Side-chain substitutions in a nanobody against UDP-glucose 6-dehydrogenase

The target, UDP-glucose 6-dehydrogenase from Bacillaceae: MKVTVAGAGYVGLVTSACLAELGHEVTCIDIQKEKIDMLQCGRSPIYEPGLEPLLEKNLHNKQLNFTMNPYDAYSKAELIFIAVGIPEQHDGSADLKYIHVVAHTIAHYIEQDVIVCTKSTVPVGTNELIQQIIDSRKPPNLQAEVVANPGFLREGTAIIDFFHEDRIVIGTSDPKMAAFMEHFYQPLQIPIFKTDIRSAEIIKYASNAFLETKINFINEIASICENAGANIEEVANALGLDRRIGPHVLNSNKMKTNSHYEKTYSY

The starting nanobody, numbered sequentially rather than by an antibody scheme: QVQLVESGGGLVQAGGSLRLSCAASGFTESIILMAWYRQAPGKEREWVAAILADGDPTKYADSVKGRFTISRDNAKNTVYLQMNSLKPEDTAVYYCYVLSRGMYWGQGTQVTVSA

Structure prediction before any mutation:
Amino acid sequence: MKVTVAGAGYVGLVTSACLAELGHEVTCIDIQKEKIDMLQCGRSPIYEPGLEPLLEKNLHNKQLNFTMNPYDAYSKAELIFIAVGIPEQHDGSADLKYIHVVAHTIAHYIEQDVIVCTKSTVPVGTNELIQQIIDSRKPPNLQAEVVANPGFLREGTAIIDFFHEDRIVIGTSDPKMAAFMEHFYQPLQIPIFKTDIRSAEIIKYASNAFLETKINFINEIASICENAGANIEEVANALGLDRRIGPHVLNSNKMKTNSHYEKTYSY
Amino acid sequence: QVQLVESGGGLVQAGGSLRLSCAASGFTESIILMAWYRQAPGKEREWVAAILADGDPTKYADSVKGRFTISRDNAKNTVYLQMNSLKPEDTAVYYCYVLSRGMYWGQGTQVTVSA
């Protein structure tokens, strides 16, 4: 399948490399010339275990290509992933500027029916906004359906996570789009959770917020253990044995007396 | 032609150990990721462990963490699963998985853990 990934950041590069390894014809587009030049030589601008060899392999075999040219990226695309950054503004709200630019560009350059998937963590209603932007500017004879498909990849294990996630979340109100995305992801044999767009947007936000709350909680307990002379690793391990709590979040990478746990959440 | 040859399955008592291996041959491109899956009767196939080409990182399902160890020998294109402290719940057909320009599956090897 001809797949385009918008954004050559962490999520975009991992997604591009992994989809190319599955045998899709992948084009990754970014506006930063230096980044695209580096990627076209097979060099990764970021470090992730397994990423650079995967990029080199798929670039050499022409399964993956990098471009700044939106016509090359979007005109023949059958599926587009939006993986651009969504920075926080000064008032704590999301800066949707890059989303707006990408949506306008997609609408301008598509020449066939396309499915547009968002990988980024977005505020509720953002996928509907993307749909409105595209519909108002695309050729009227083309269909461009927006589907929420948030990612849950973690830094350090992102390649493995792509192929061995707990579940894939698909948010759409159209059963044909849900069936299409189910078929697209079928080779991974990962459970697919199908829901509506707004629920999919909230699932990603809620998952990140809950994991952050667990980290903050265990850091508070670590401080209590340090002051009381107790062993935080033993406390965390025993706490994780309670099946209502679970083991995997409470015992992250590092527990040191003078250190907080490092944040291990996905992009 | 691509071949995945699995070995090491069998019958073992609870608390025992087995070592599975899967030799991969016929790949024209580098193998990026190797993994093990399992399927118990009446259940869906589930992921067990995965390892990247350089042996790092590794990742394990929660149900096997601390008991199973995945490793690979790149010179032989072979992945191993050392299974210790086996439980009756580990009874399943174990499948080798290889990622190299697509996904490839072995035929499976039966592991049976008796009480």
């Amino acid at each position: 399948m001809k797949v385009t990934v918008a954004g050559a950041g962490y999520v975009g590069l991992v997604t591009s490399a992994c989809l190319a390894e599955l045998g899709h014809e992948v084009t990754c587009i970014d506006i930063q010339k230096e980044k695209i030049d580096m990627l076209q030589c097979g060099r990764s601008p970021i470090y992730e275990p397994g990423l650079e060899p995967l990029l080199e392999k798929n670039l050499h075999n022409k399964q993956l290509n990098f471009t700044m040219n939106p016509y090359d990226a979007y005109s023949k695309a059958e599926l587009i992933f939006i993986a651009v950054g969504i920075p926080e503004q000064h008032d704590g709200s999301a800066d949707l500027k890059y989303i707006h630019v990408v949506a306008h560009t997609i609408a301008h350059y598509i020449e066939q029916d396309v499915i547009v998937c968002t990988k980024s963590t977005v505020p509720v209603g953002t996928n509907e906004l993307i749909q409105q932007i595209i519909d108002s500017r695309k050729p009227p004879n083309l269909q461009a359906e927006v589907v929420a498909n948030p990612g849950f990849l973690r830094e350090g294990t992102a390649i493995i996570d792509f192929f061995h996630e707990d579940r894939i979340v698909i948010g759409t109100s159209d059963p044909k789009m849900a069936a299409f995305m189910e078929h697209f992801y079928q080779p991974l044999q990962i459970p697919i959770f199908k829901t509506d767009i707004r629920s999919a947007e909230i699932i990603k936000y809620a998952s990140n917020a809950f994991l952050e709350t667990k980290i903050n909680f265990i850091n508070e307990i670590a401080s209590i253990c340090e002051n009381a002379g107790a062993n935080i690793e033993e406390v965390a391990n025993a706490l994780g044995l309670d099946r209502r709590i679970g083991p995997h979040v409470l015992n992250s990478n590092k527990m040191k007396t003078n250190s907080h746990y490092e944040k291990t959440y996905s992009y | 032609q691509v071949q995945l040859v699995e070995s090491g399955g069998g019958l073992v008592q609870a608390g025992g150990s087995l070592r599975l291996s899967c030799a991969a041959s016929g790949f024209t491109e580098s193998i990026i990721l190797m993994a093990w899956y399992r399927q118990a009767p009446g259940k869906e196939r589930e992921w067990v462990a995965a390892i990247l080409a350089d042996g790092d990182p590794t990742k394990y399902a929660d149900s096997v963490k601390g008991r199973f160890t995945i490793s690979r020998d790149n010179a032989k294109n072979t992945v191993y699963l050392q299974m210790n402290s086996l439980k009756p719940e580990d009874t399943a057909v174990y499948y080798c998985y290889v990622l190299s320009r697509g996904m490839y599956w072995g035929q499976g090897t039966q592991v049976t853990v008796s009480a």

All structures and binding outcomes here were predicted by computation, and none was measured.

1. Modelling E29->L/L99->G suggested much poorer binding than the starting baseline. In CDR1, E29 had formed a salt bridge with target K57 and a hydrogen bond to target N61; in CDR3, L99 had rested against target E21 and F163. Leucine cannot make those polar bonds and glycine has no side chain, so either change could explain why the candidate could not be placed reliably.

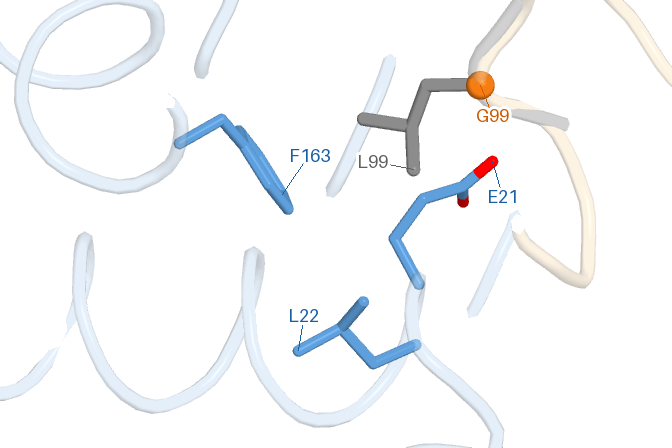
L99->G overlaid on the earlier pose near target E21, L22 and F163, with the old side chain gray, the new residue orange and target residues blue. In every panel, a dashed line is a polar contact in that particular model; a bond that most other predictions lack is treated as absent in the text.

2. There was reason to expect that S100->K/R101->T, both in CDR3, would make binding much weaker. S100 had only grazed the target, but R101 had hydrogen-bonded to target A20, E21 and N58 and lain against Q63. The candidate's position was uncertain. Threonine probably lacked the reach of arginine, although the new lysine may also have contributed.

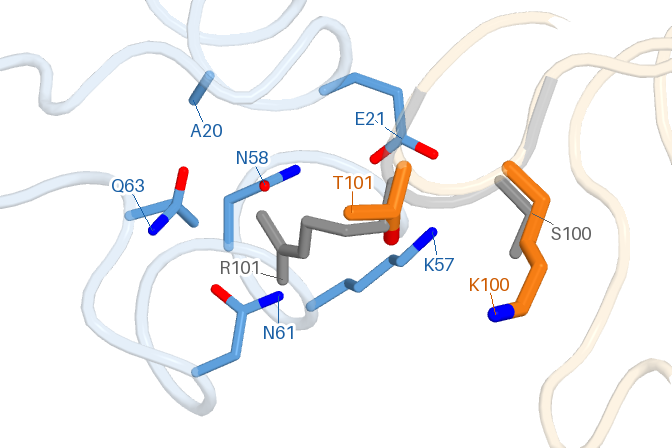
S100->K/R101->T with target A20, E21, K57, N58, N61 and Q63.

3. The computed verdict on P57->R/R101->F was greatly reduced binding. Binder P57, in CDR2, had nestled against target P49, T157 and I160, a largely nonpolar patch that may not welcome a charge. Phenylalanine at 101 offered bulk but no side-chain hydrogen bonds. No dependable complex emerged, and the two effects could not be separated.

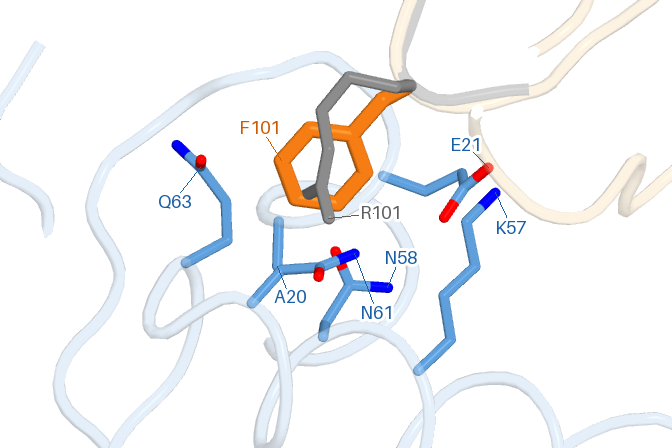
R101->F overlaid on the earlier pose, with target A20, E21, N58 and Q63.

4. On this prediction, G55->S/L99->I would make binding stronger. Binder position 55, in CDR2, had no consistent target contact before or after. I99 kept the contact with target F163 but gave up E21, while binder I32 lost touch with target K57. The contacts did not explain the gain, nor could this candidate apportion it. Both substitutions entered the baseline.

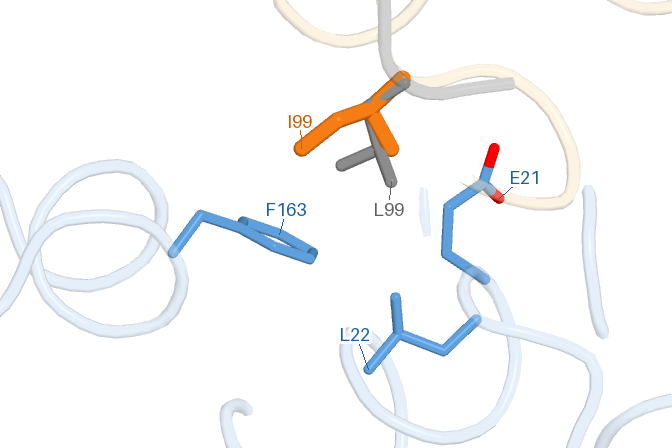
L99->I beside target E21, L22 and F163.

5. Once T58->N was introduced, the nanobody became a far weaker binder in the model. T58, in CDR2, had merely brushed target I160, yet the candidate had no trustworthy placement. So faint a contact hardly explained this; the branched threonine may instead have supported the local shape of the binder.

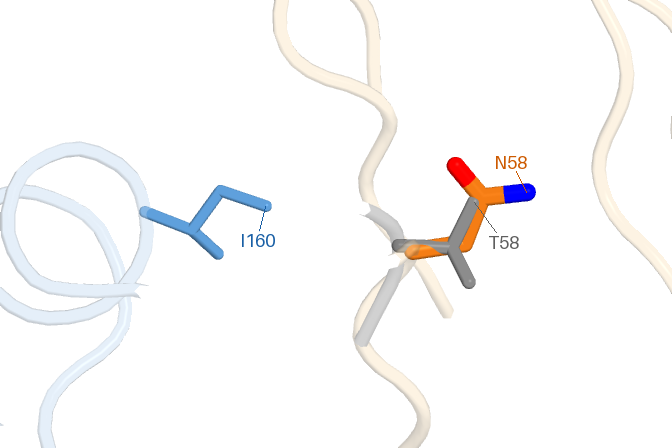
T58->N overlaid on the earlier pose near target I160.

6. Modelling L33->V/Y97->E suggested poorer binding. In CDR1, L33 had pressed against target I160 and H164, whereas the shorter valine only skimmed I159, F163 and H164. In CDR3, glutamate replaced the contact of Y97 against target H164 with a hydrogen bond. That bond apparently did not repay the lost packing, though neither substitution was tested alone.

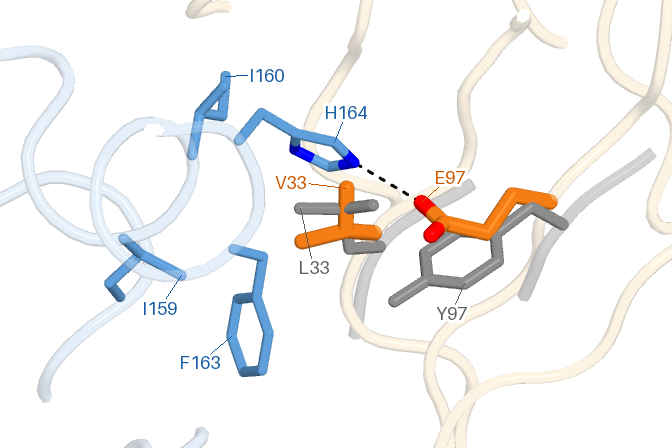
L33->V/Y97->E with target I159, I160, F163 and H164.

7. There was reason to expect that R101->S would weaken binding severely. In this baseline, R101 hydrogen-bonded to target A20, E21, N58 and N61 and leaned on Q63; with serine, no credible arrangement was found. This substitution isolated the position and agreed with candidates 2 and 3, implying a need for the long, hydrogen-bonding arginine.

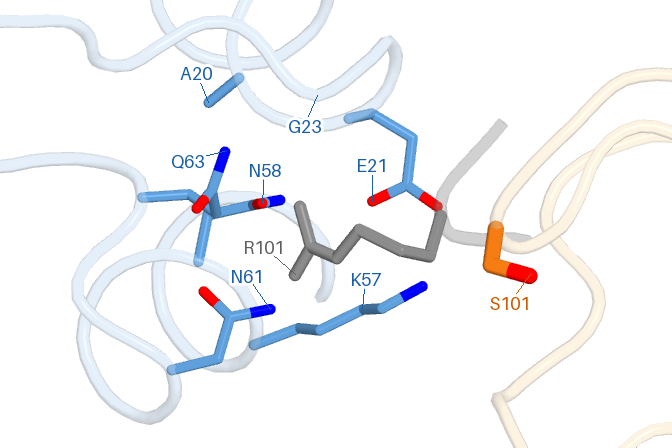
R101->S with target A20, E21, N58, N61 and Q63.

8. The computed verdict on E29->K was sharply reduced binding. The substitution put a positive charge where binder E29 had paired with target K57 and hydrogen-bonded to N61. The complex could not be modelled with confidence. Losing the acidic partner for K57 would fit both this result and candidate 1, with repulsion a possible extra cost here.

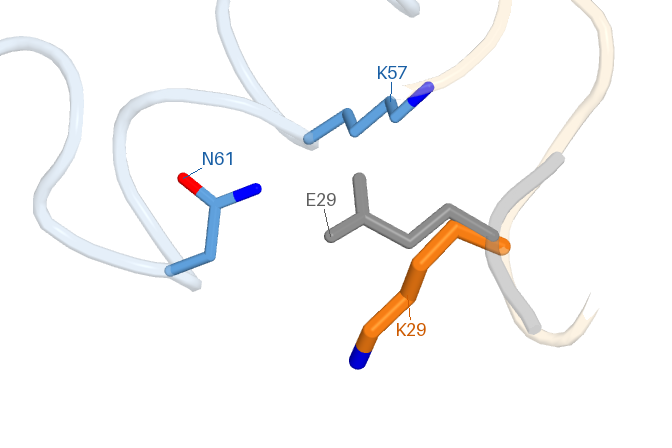
E29->K overlaid on the earlier pose near target K57 and N61.

9. On this prediction, T58->L would make binding much weaker. Leucine might seem a natural partner for target I160, which T58 scarcely reached, but the candidate found no reliable fit. Polar and nonpolar replacements had now fared alike, again pointing tentatively to a structural role for threonine.

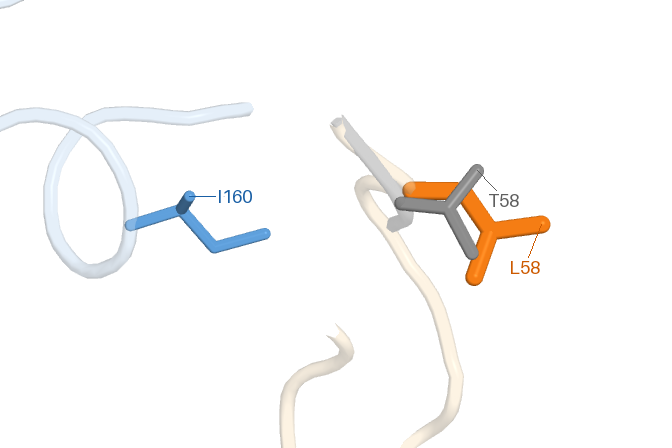
T58->L overlaid on the earlier pose near target I160.

10. Once A35->S was introduced in CDR1, the nanobody became a tighter binder in the model. Alanine had made only glancing contact with target H164, whereas serine hydrogen-bonded to it. A hydroxyl adds little bulk and suits the histidine ring, which probably explained the gain, even though binder E29 now lay near the like-charged target E21. S35 joined the baseline.

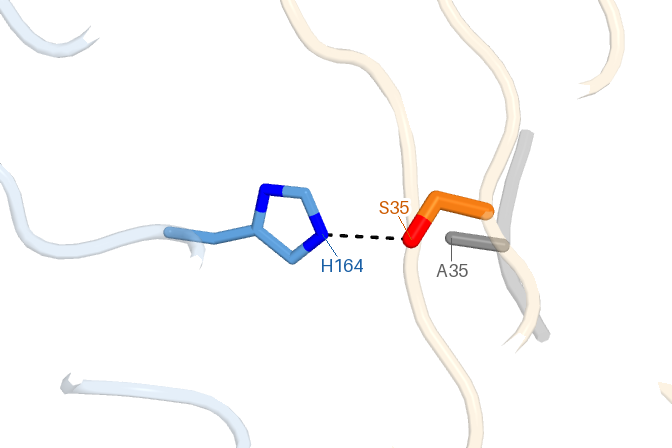
A35->S beside target H164.

11. Modelling L33->I/S35->R suggested far poorer binding. L33 had touched target I160, F163 and H164, but isoleucine retained only F163. R35 bonded to the backbone of target F163 and L188 instead of to H164. Binder Y37 also lost its bond to H164, and binder E29 its packing against target K57. Although Y97 gained a bond to the backbone of target P187, the pair seemed to disrupt the fit around the histidine.

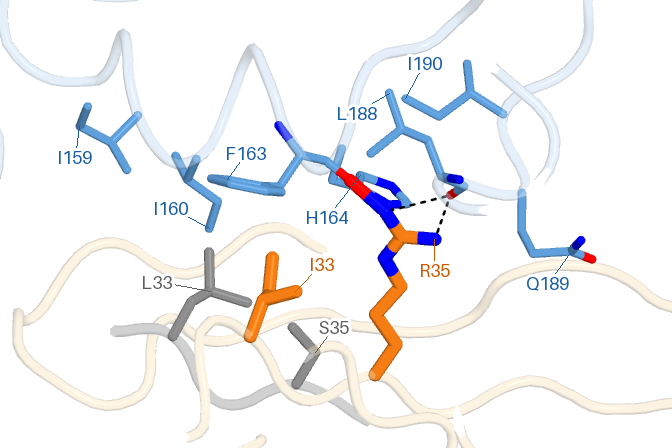
L33->I/S35->R with target I160, F163, H164 and L188.

12. There was reason to expect that L52->W/I99->V would make binding far weaker. L52, in CDR2, had fitted against target P49, I159 and I160, and I99 against target F163. The candidate's placement was doubtful. Tryptophan may have overfilled the first site, or valine underfilled the second.

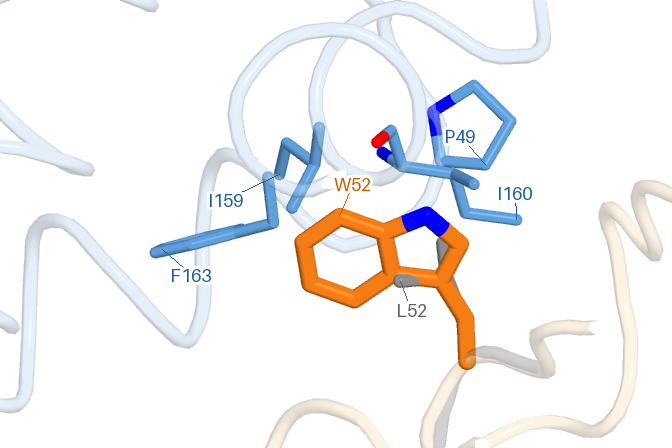
L52->W overlaid on the earlier pose, with target P49, I159, I160 and F163.

13. The computed verdict on S30->W/A50->Y was greatly reduced binding. S30, in CDR1, had made a backbone hydrogen bond to target K57, while A50, in CDR2, had lain at the fringe of target I160 and H164. No convincing complex resulted. Both substitutions put large rings in place of small side chains, so crowding at either site was plausible.

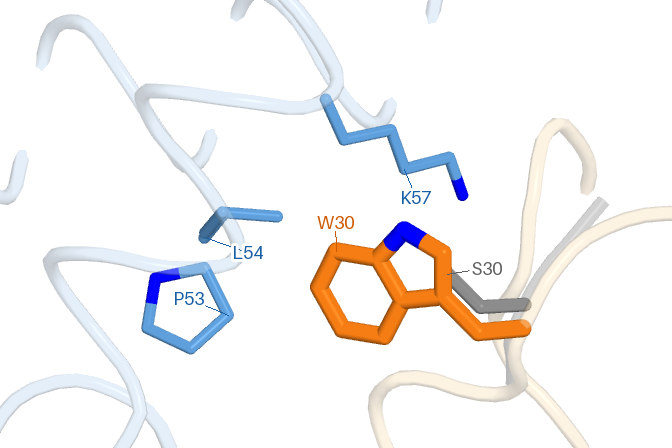
S30->W overlaid on the earlier pose near target P53, L54 and K57.

14. On this prediction, P57->W/Y97->T would make binding much weaker. Binder W57 kept the proline's contact with target P49 but not with I160, and T97 hardly reached target H164, which tyrosine had lain against. Binder A50 gained contact with target I160, but L33 lost target H164, and M103 lost target L22 and P187. The rigid, bulky tryptophan may have been hard to accommodate.

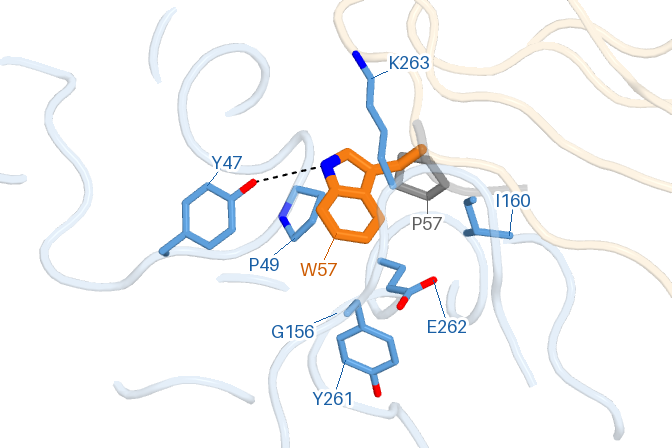
P57->W with target P49, G156 and I160 among the surrounding residues.

15. Once P57->M/Y97->T was introduced, the nanobody became a tighter binder in the model. M57 touched target P49, and T97 had no lasting target contact. Binder A50, L33 and M103 changed as in candidate 14, but now binder D54 also met target P53, and binder K59 met target T157. The two candidates differed only at position 57, so methionine was favored over tryptophan, perhaps because its flexibility let CDR2 settle closer. The effect of Y97->T itself remained unknown. Both substitutions passed into the baseline.

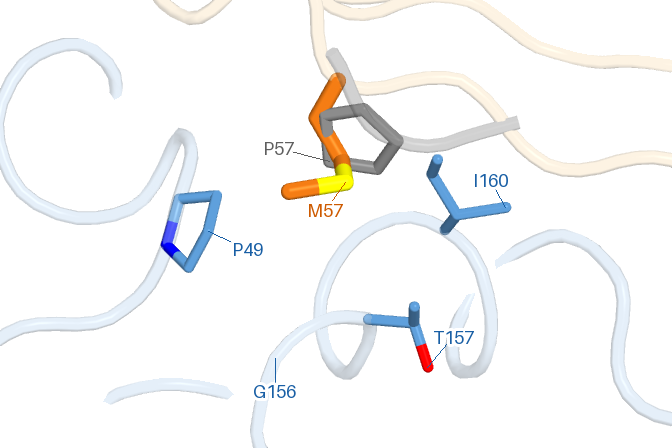
P57->M with target P49, G156, T157 and I160.

16. Modelling E29->D/M103->Q suggested poorer binding. Aspartate kept the charge and the contact with target K57 but, being shorter, apparently could not reach target N61. In CDR3, M103 had rested on target L188, which the more polar glutamine only brushed. Binder R101 also lost contact with target Q63. Either substitution could have been responsible.

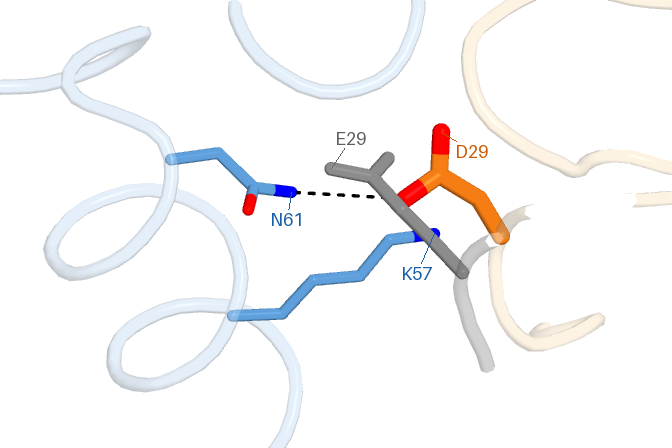
E29->D beside target K57 and N61.

17. There was reason to expect that I99->L would make binding weaker. Leucine kept target F163 and regained E21, and binder I32 again touched target K57, but binder D54 lost target P53. This reversal isolated one half of candidate 4 and supported isoleucine, whose branching may position the binder better. More contacts did not mean better predicted binding.

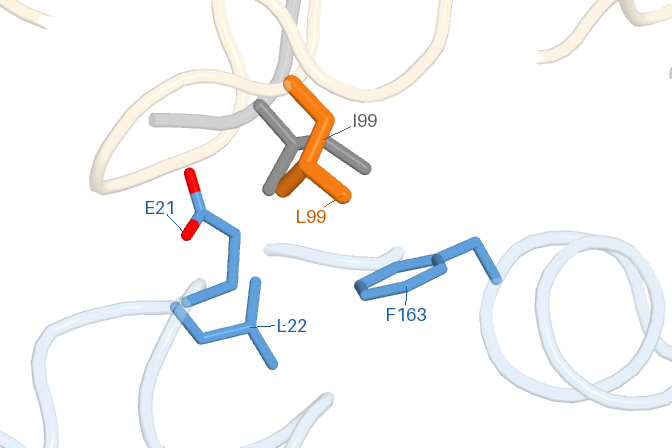
I99->L beside target E21, L22 and F163.

The best design was candidate 15, which carried A35->S/G55->S/P57->M/Y97->T/L99->I. It had a confidently modelled interface and was predicted to bind far better than the starting nanobody.

Its sequence: QVQLVESGGGLVQAGGSLRLSCAASGFTESIILMSWYRQAPGKEREWVAAILADSDMTKYADSVKGRFTISRDNAKNTVYLQMNSLKPEDTAVYYCTVISRGMYWGQGTQVTVSA

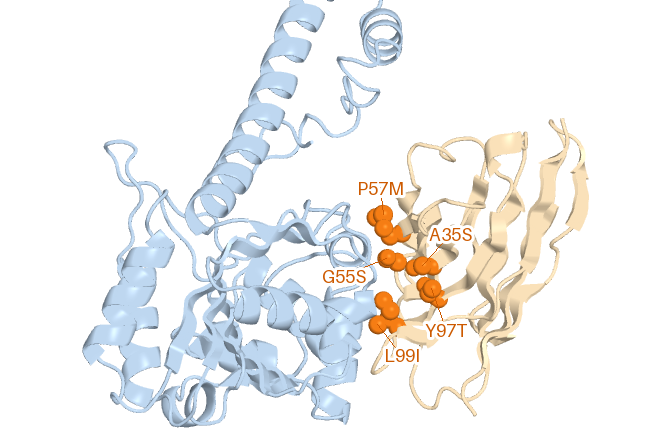
The whole final complex, with the target pale blue, the binder pale orange and side chains that differ from the start shown as orange spheres.

The predictions favored closely fitted nonpolar side chains over target P49, I159, I160, F163 and L188, supplied by binder L33, A50, L52, M57, I99 and M103. At 99, isoleucine was preferred to leucine, and at 57, methionine to tryptophan. Target H164 was best served by the small hydrogen-bonding S35, alongside the framework aromatics Y37 and W47.

Among polar contacts, the predictions favored glutamate at binder 29, facing target K57 and N61, and arginine at 101, beside target E21 and Q63. The best model also held a salt bridge from binder K59 to target D161 and a hydrogen bond from binder D62 to target H248, though neither position was varied. Threonine was preferred at binder 58 despite its minimal contact.

The clearest things to avoid, on these predictions, were reversing the charge at 29 and replacing R101 or T58. Large side chains at 30, 35, 50 and 52, and replacements for L33 or M103, also appeared unfavorable, but each was tested only in a pair, so those cautions were less certain.